# Fitting a nanobody to a WG repeat-containing protein

The nanobody covers a surface of strands and loops on a WG repeat-containing protein from Campylobacter coli, where aromatic rings lie among acidic and basic side chains.

Target sequence: MARVELDGKIGFIDKSGEFAIKPEFDYVWDFREGLARVELDGKIGFIDKSGKIIAKPEFDDISYFSEGLAKVWLNGKIGFIDKSGKIIAKPEFDKV

Starting nanobody: QVQLVETGGGLVQPGGSLRLSCTASGYDISKYHMNWVRQAPGKGLEWLSGIFGYSGYTYYVDSVKGRFTISRDNAKNTLYLQMNSLQPDDTAVYFCARRKKGRGPGLYFDYWGQGTQVTVSS

The two are predicted to dock like this:
Amino acid sequence: MARVELDGKIGFIDKSGEFAIKPEFDYVWDFREGLARVELDGKIGFIDKSGKIIAKPEFDDISYFSEGLAKVWLNGKIGFIDKSGKIIAKPEFDKV
Amino acid sequence: QVQLVETGGGLVQPGGSLRLSCTASGYDISKYHMNWVRQAPGKGLEWLSGIFGYSGYTYYVDSVKGRFTISRDNAKNTLYLQMNSLQPDDTAVYFCARRKKGRGPGLYFDYWGQGTQVTVSS
Repeated sequence: MARVELDGKIGFIDKSGEFAIKPEFDYVWDFREGLARVELDGKIGFIDKSGKIIAKPEFDDISYFSEGLAKVWLNGKIGFIDKSGKIIAKPEFDKV
Repeated sequence: QVQLVETGGGLVQPGGSLRLSCTASGYDISKYHMNWVRQAPGKGLEWLSGIFGYSGYTYYVDSVKGRFTISRDNAKNTLYLQMNSLQPDDTAVYFCARRKKGRGPGLYFDYWGQGTQVTVSS
């Protein structure tokens, strides 16, 4: 995949020149462990290499997955999501 | 009142190392995406590296991967840049900067340090 920018939004094209990831985000960070952090309107989400949104950009930050769960932060509170993006615990804990 | 102060710049020979420090006051760096940016003589600003606030994950521009390491000490409210294998084209003023989110596309910074000069020369 090759990184492209259109009207300031970041996306990726495949080897045929078609969008693998449409240019919808304010910023897209490098892929790690098959996921890339994306930013939209000051919030963080995850996408996979096919462009599937694994976590919508709704959080202040997200950890990578450990034992099938990732931490999510919102307004100083901690929650958890699973690998399908399902919220297992809403962000309401001060510590975990 | 937010303030960022860089230290640790200086003159070093090619192949040498330096560690830059950026001490923050007025906010908690562990909650913000903090960055290093440089400006070489006659050039524009170049983003080098960043560290996410809550998660602590680090990112680098390709040209410094393997040579530079961003880190922080949250207890000291201090950001670091370890620079190894320095070459003459690393000569620049180095700034720490806080990420400003929610401005639309791109990387924007709302607070900057005054910068510290790094000169790589024999």

Numbering is sequential along each chain, not by an antibody scheme, and residues belong to the binder unless marked as the target's. At the start, the CDR2 loop rests against target W29, R37, D61 and W73, while CDR3 reaches target Y27 and E39.

All structures and changes in binding here are computed predictions, not measurements. Each round alters the working design, the best one so far, and is compared with it.

## Round 1: Y108E

What does glutamate do at position 108 in CDR3?

Result: Y108E is predicted to be harmless, ranking about the same, and is not kept. Neither side chain makes steady contact with the target.

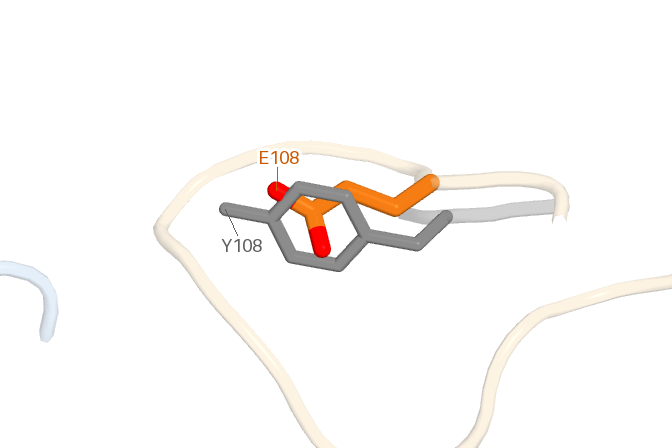
Y108E, with the old side chain gray and the new one orange; target residues, blue in close-ups, are too distant to appear. The close-ups each come from a single predicted structure, whose polar contacts are dashed; the text counts only contacts that most of the models share.

## Round 2: Y57R

How does arginine fare in place of this CDR2 tyrosine?

Result: Y57R ranks far lower. Y57 lies against target R37 and Y64, whereas the variant cannot be placed reliably. Repulsion from target R37 and R32 is a plausible cause.

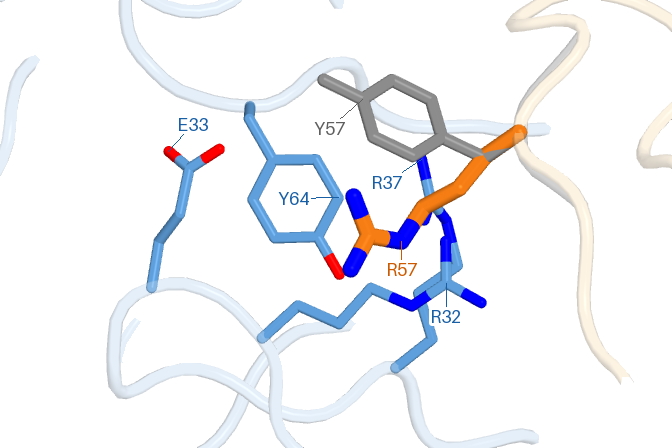
Y57R laid onto the earlier pose, with target R32, E33, R37 and Y64.

## Round 3: K101P + P105M

What happens when CDR3 gains one proline and trades another for methionine?

Result: K101P + P105M ranks higher and becomes the working design. K101 only grazes the target, while P101 sits against target G42. Position 105 shifts from target G8 and K9 to target R3, V4 and E5. Y59 gains a hydrogen bond to target W29, though G106 loses its backbone bond to target D26. Neither substitution can be credited alone.

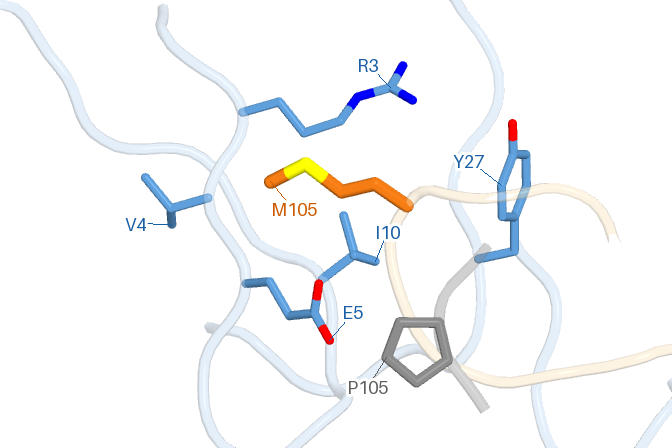
P105M with target R3, V4, E5, I10 and Y27, the old binder laid onto the new pose.

## Round 4: R103W

Does tryptophan suit position 103 in CDR3?

Result: R103W is predicted to be harmful. Arginine brushes target D26, but tryptophan finds no steady partner, and Y59's hydrogen bond moves from target W29 to target R37.

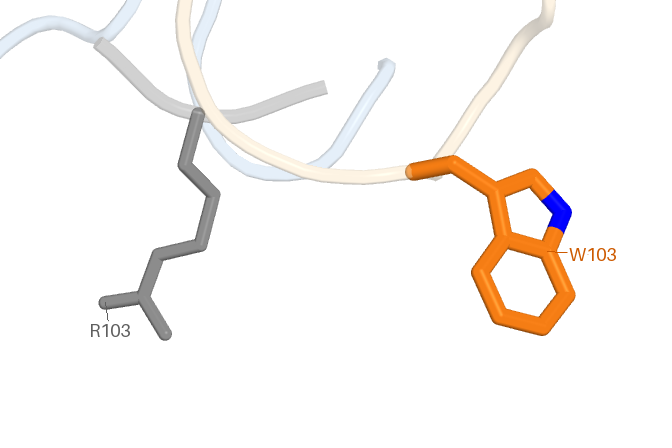
R103W, the old binder laid onto the new pose.

## Round 5: Y54A

What follows from trimming this CDR2 tyrosine to alanine?

Result: Y54A is predicted to destabilize the complex greatly, and no reliable pose emerges. Y54 lies against target D60, D61 and W73, a surface alanine is probably too small to cover.

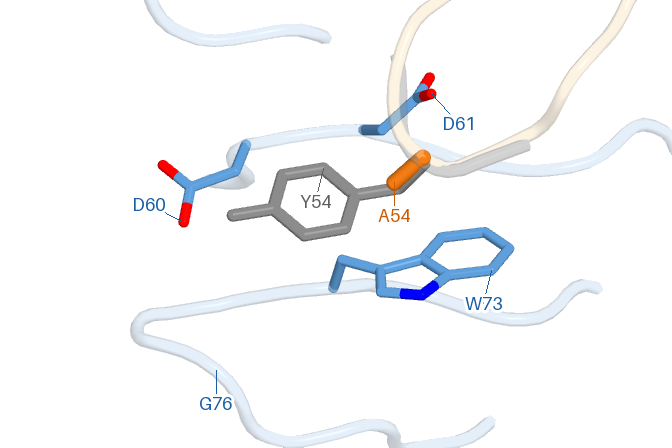
Y54A with target D60, D61, W73 and G76.

## Round 6: F52M

Can methionine stand in for this CDR2 phenylalanine?

Result: F52M ranks lower. Both side chains touch target W29, R37 and D61, but Y59 loses its hydrogen bond to target W29. A flexible chain may fit here less well than a flat ring.

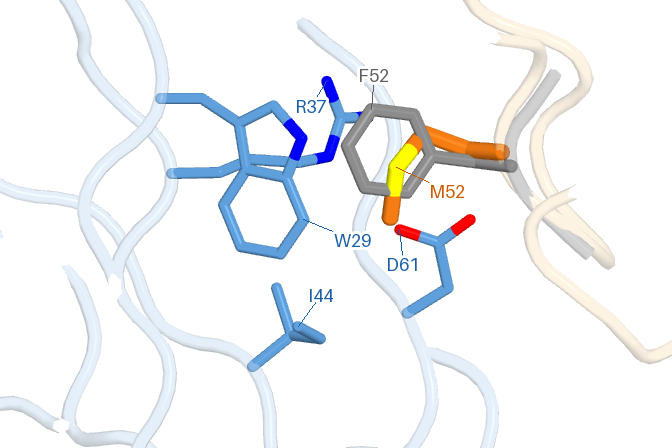
F52M with target W29, R37, I44 and D61.

## Round 7: R103T

What about a small polar residue at position 103?

Result: R103T is inferior by the score. The light touch on target D26 disappears, and Y59 bonds to target R37 and Y64 instead of target W29. With both large and small replacements ranking lower, arginine's charge may matter.

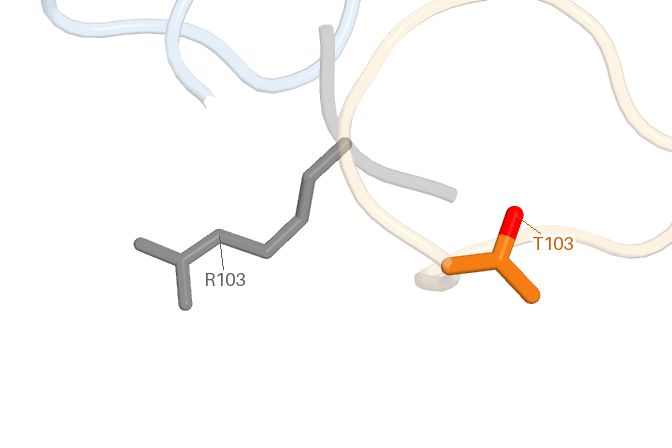
R103T, the old binder laid onto the new pose.

## Round 8: F52I

How does isoleucine do at position 52?

Result: F52I ranks far lower, leaving its placement uncertain. A chain branching close to the backbone probably cannot match the ring's fit against target W29, R37 and D61.

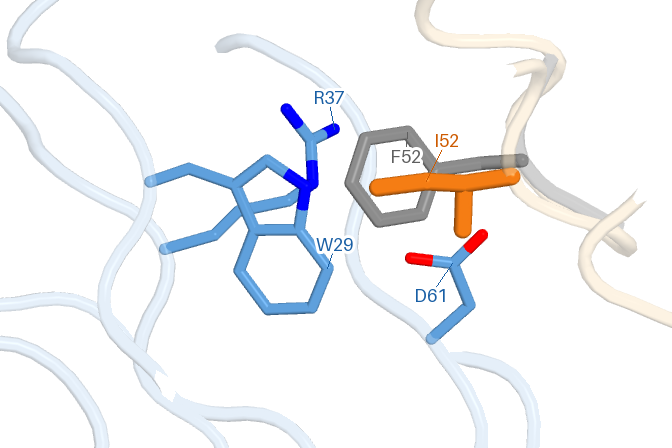
F52I with target W29, R37 and D61.

## Round 9: F52E + M105S

What if two hydrophobic residues, in CDR2 and CDR3, turn polar?

Result: F52E + M105S is predicted to be very harmful and gives no dependable pose. Glutamate may be repelled by target D61, and serine may forfeit methionine's packing on target R3, V4 and E5. Their effects cannot be separated.

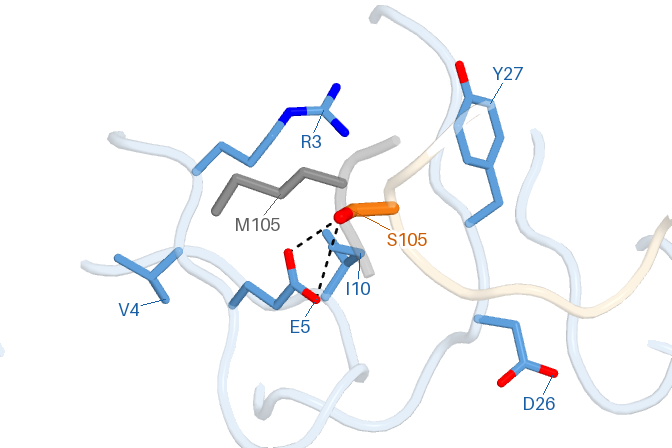
M105S with target R3, V4, E5, I10, D26 and Y27.

## Round 10: F52V

Can valine serve at position 52?

Result: F52V is far inferior by the score and cannot be confidently positioned. As with isoleucine, hydrophobicity alone seems not to replace the ring against target W29 and R37.

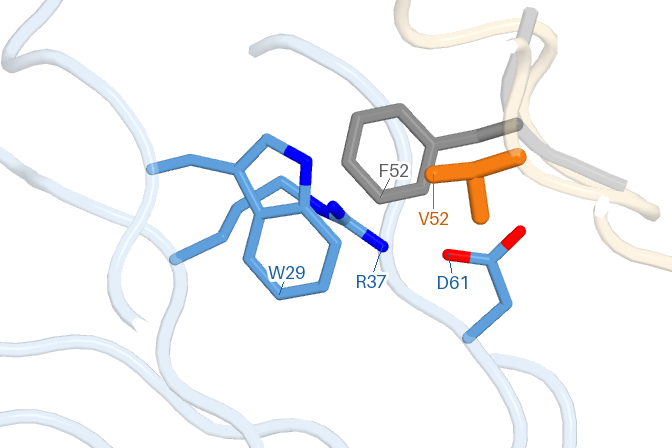
F52V with target W29, R37 and D61.

## Round 11: G106R

What comes of replacing this CDR3 glycine with arginine?

Result: G106R is predicted to stabilize the complex and joins the working design. Either residue only skims target Y27, but neighboring M105 trades target E5 for target Y27 and V28. The benefit may be indirect, through the loop's shape.

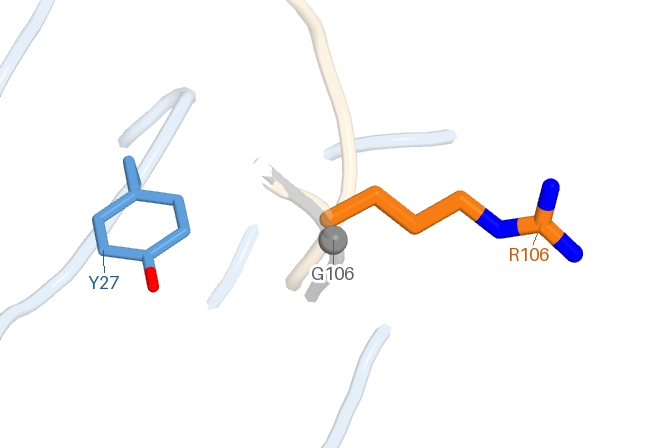
G106R with target Y27.

## Round 12: K31R

Does exchanging one positive residue for another in CDR1 matter?

Result: K31R ranks lower. Neither residue steadily touches the target. M105 loses target Y27 and V28, but the contacts do not explain why.

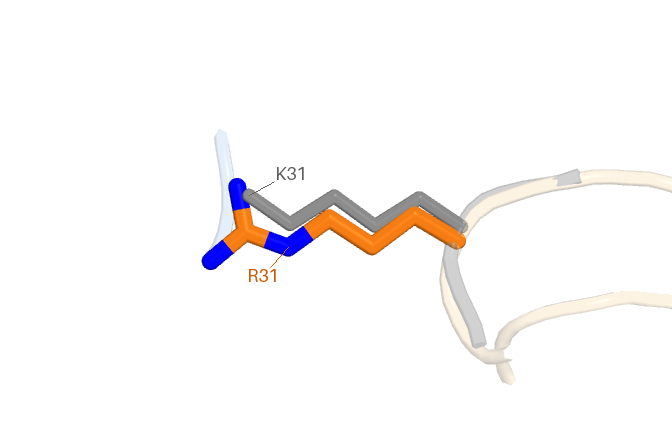
K31R, with no target residue close enough to draw.

## Round 13: T58I + P101R

How do isoleucine in CDR2 and arginine in CDR3 fare together?

Result: T58I + P101R ranks far lower. Position 58 keeps its backbone hydrogen bond to target R32. P101 rests on target E39 and G42, whereas R101 meets target D60. Y57 also loses target R37, and R99 loses target W29. Neither substitution can be blamed alone.

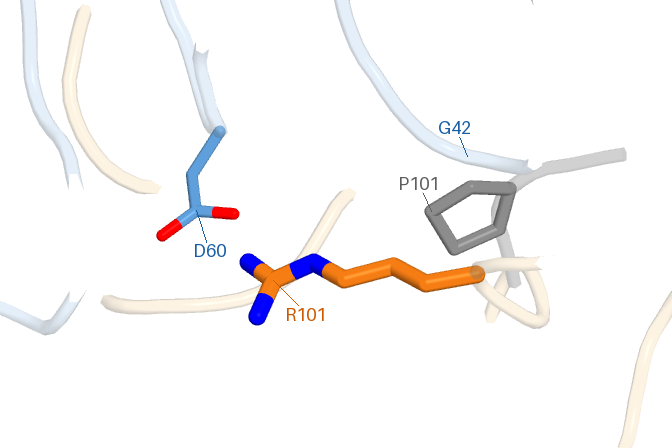
P101R with target G42 and D60, the old binder laid onto the new pose.

## Round 14: H33Q

Can glutamine take over from this CDR1 histidine?

Result: H33Q is predicted to destabilize the complex. Both residues touch target W29, but R99's packing and Y59's hydrogen bond there are lost, despite gains elsewhere. Histidine's ring may organize this cluster better.

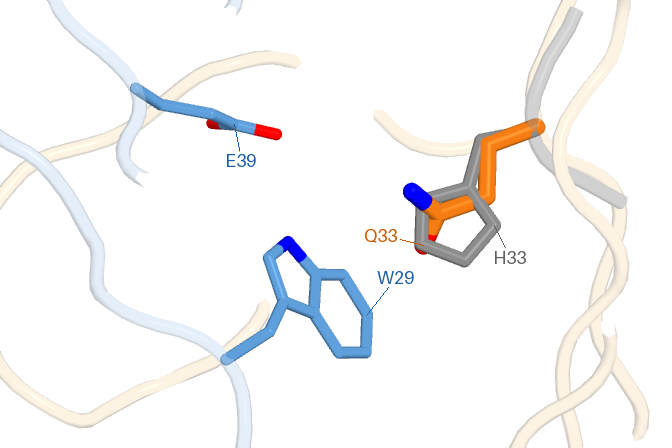
H33Q with target W29 and E39.

## Round 15: G53Y + L107M

What do tyrosine in CDR2 and methionine in CDR3 do together?

Result: G53Y + L107M is far inferior by the score, with no trustworthy pose. Beforehand, G53 grazes target D61 and L107 lies against target Y27. Tyrosine might distort CDR2, or methionine might fit poorly; the pair leaves this open.

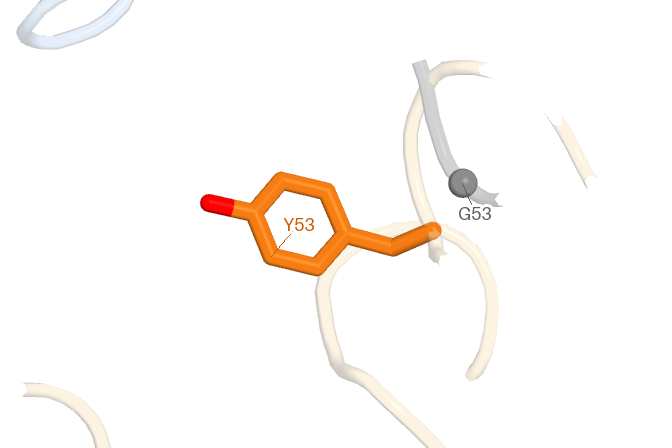
G53Y, with no target residue close enough to draw.

## Round 16: P101N

How does asparagine compare with proline at position 101?

Result: P101N is predicted to be harmful. Packing against target E39 and G42 dwindles to a light touch on the former, and M105 loses target Y27 and V28. Proline's rigidity may hold CDR3 in place.

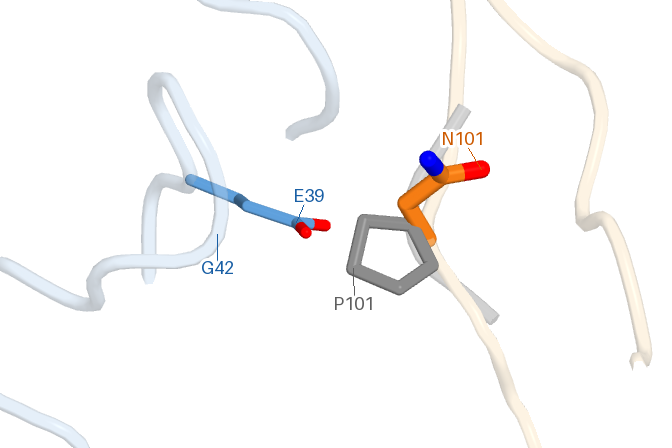
P101N with target E39 and G42.

## Round 17: Y57D

What does a negative charge do at position 57?

Result: Y57D is predicted to be helpful and is kept. Aspartate gives up tyrosine's contacts with target R32, still touches target R37 and Y64, and adds a salt bridge to target R37. Charge pairing would explain both this outcome and that of Y57R.

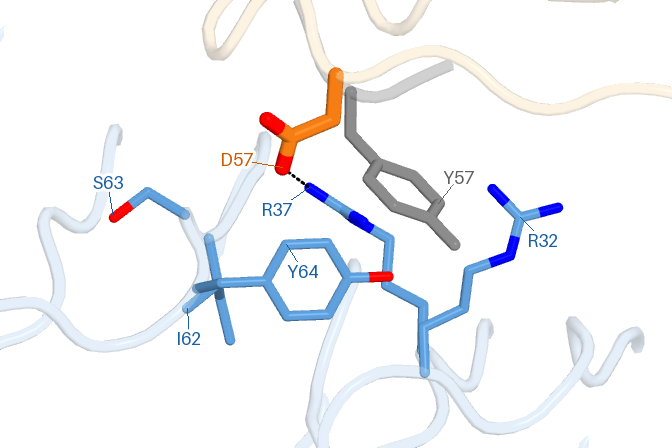
Y57D with target R32, R37, I62, S63 and Y64.

## The final design: Y57D + K101P + P105M + G106R

The best design overall ranks far higher than the start, and its interface is predicted with moderate confidence.

Final sequence: QVQLVETGGGLVQPGGSLRLSCTASGYDISKYHMNWVRQAPGKGLEWLSGIFGYSGDTYYVDSVKGRFTISRDNAKNTLYLQMNSLQPDDTAVYFCARRKPGRGMRLYFDYWGQGTQVTVSS

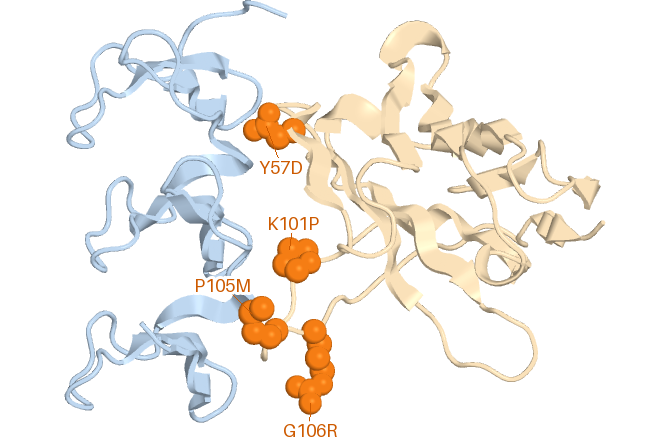
The final complex, target pale blue and binder pale orange, with side chains that differ from the start as orange spheres.

## What this target wants from a binder

In CDR2, the predictions favor two aromatic rings and an acid: F52 against target W29, R37 and D61, Y54 against target D60, D61 and W73, and D57 paired with target R37. In CDR1, they prefer histidine to glutamine at position 33. The hydrogen bonds of S55 and Y59, and R99's salt bridge to target E39, also belong to the modelled interface, though no substitution tests them.

In CDR3, they favor rigid P101 against target E39 and G42, together with long, hydrophobic M105 against target R3, I10, Y27 and V28. Arginine is preferred at 106 and at 103, which in the final model hydrogen-bonds to the backbone of target D7.

The predictions argue against non-aromatic residues at 52, truncation at 54, positive charge at 57, and replacing P101 or R103.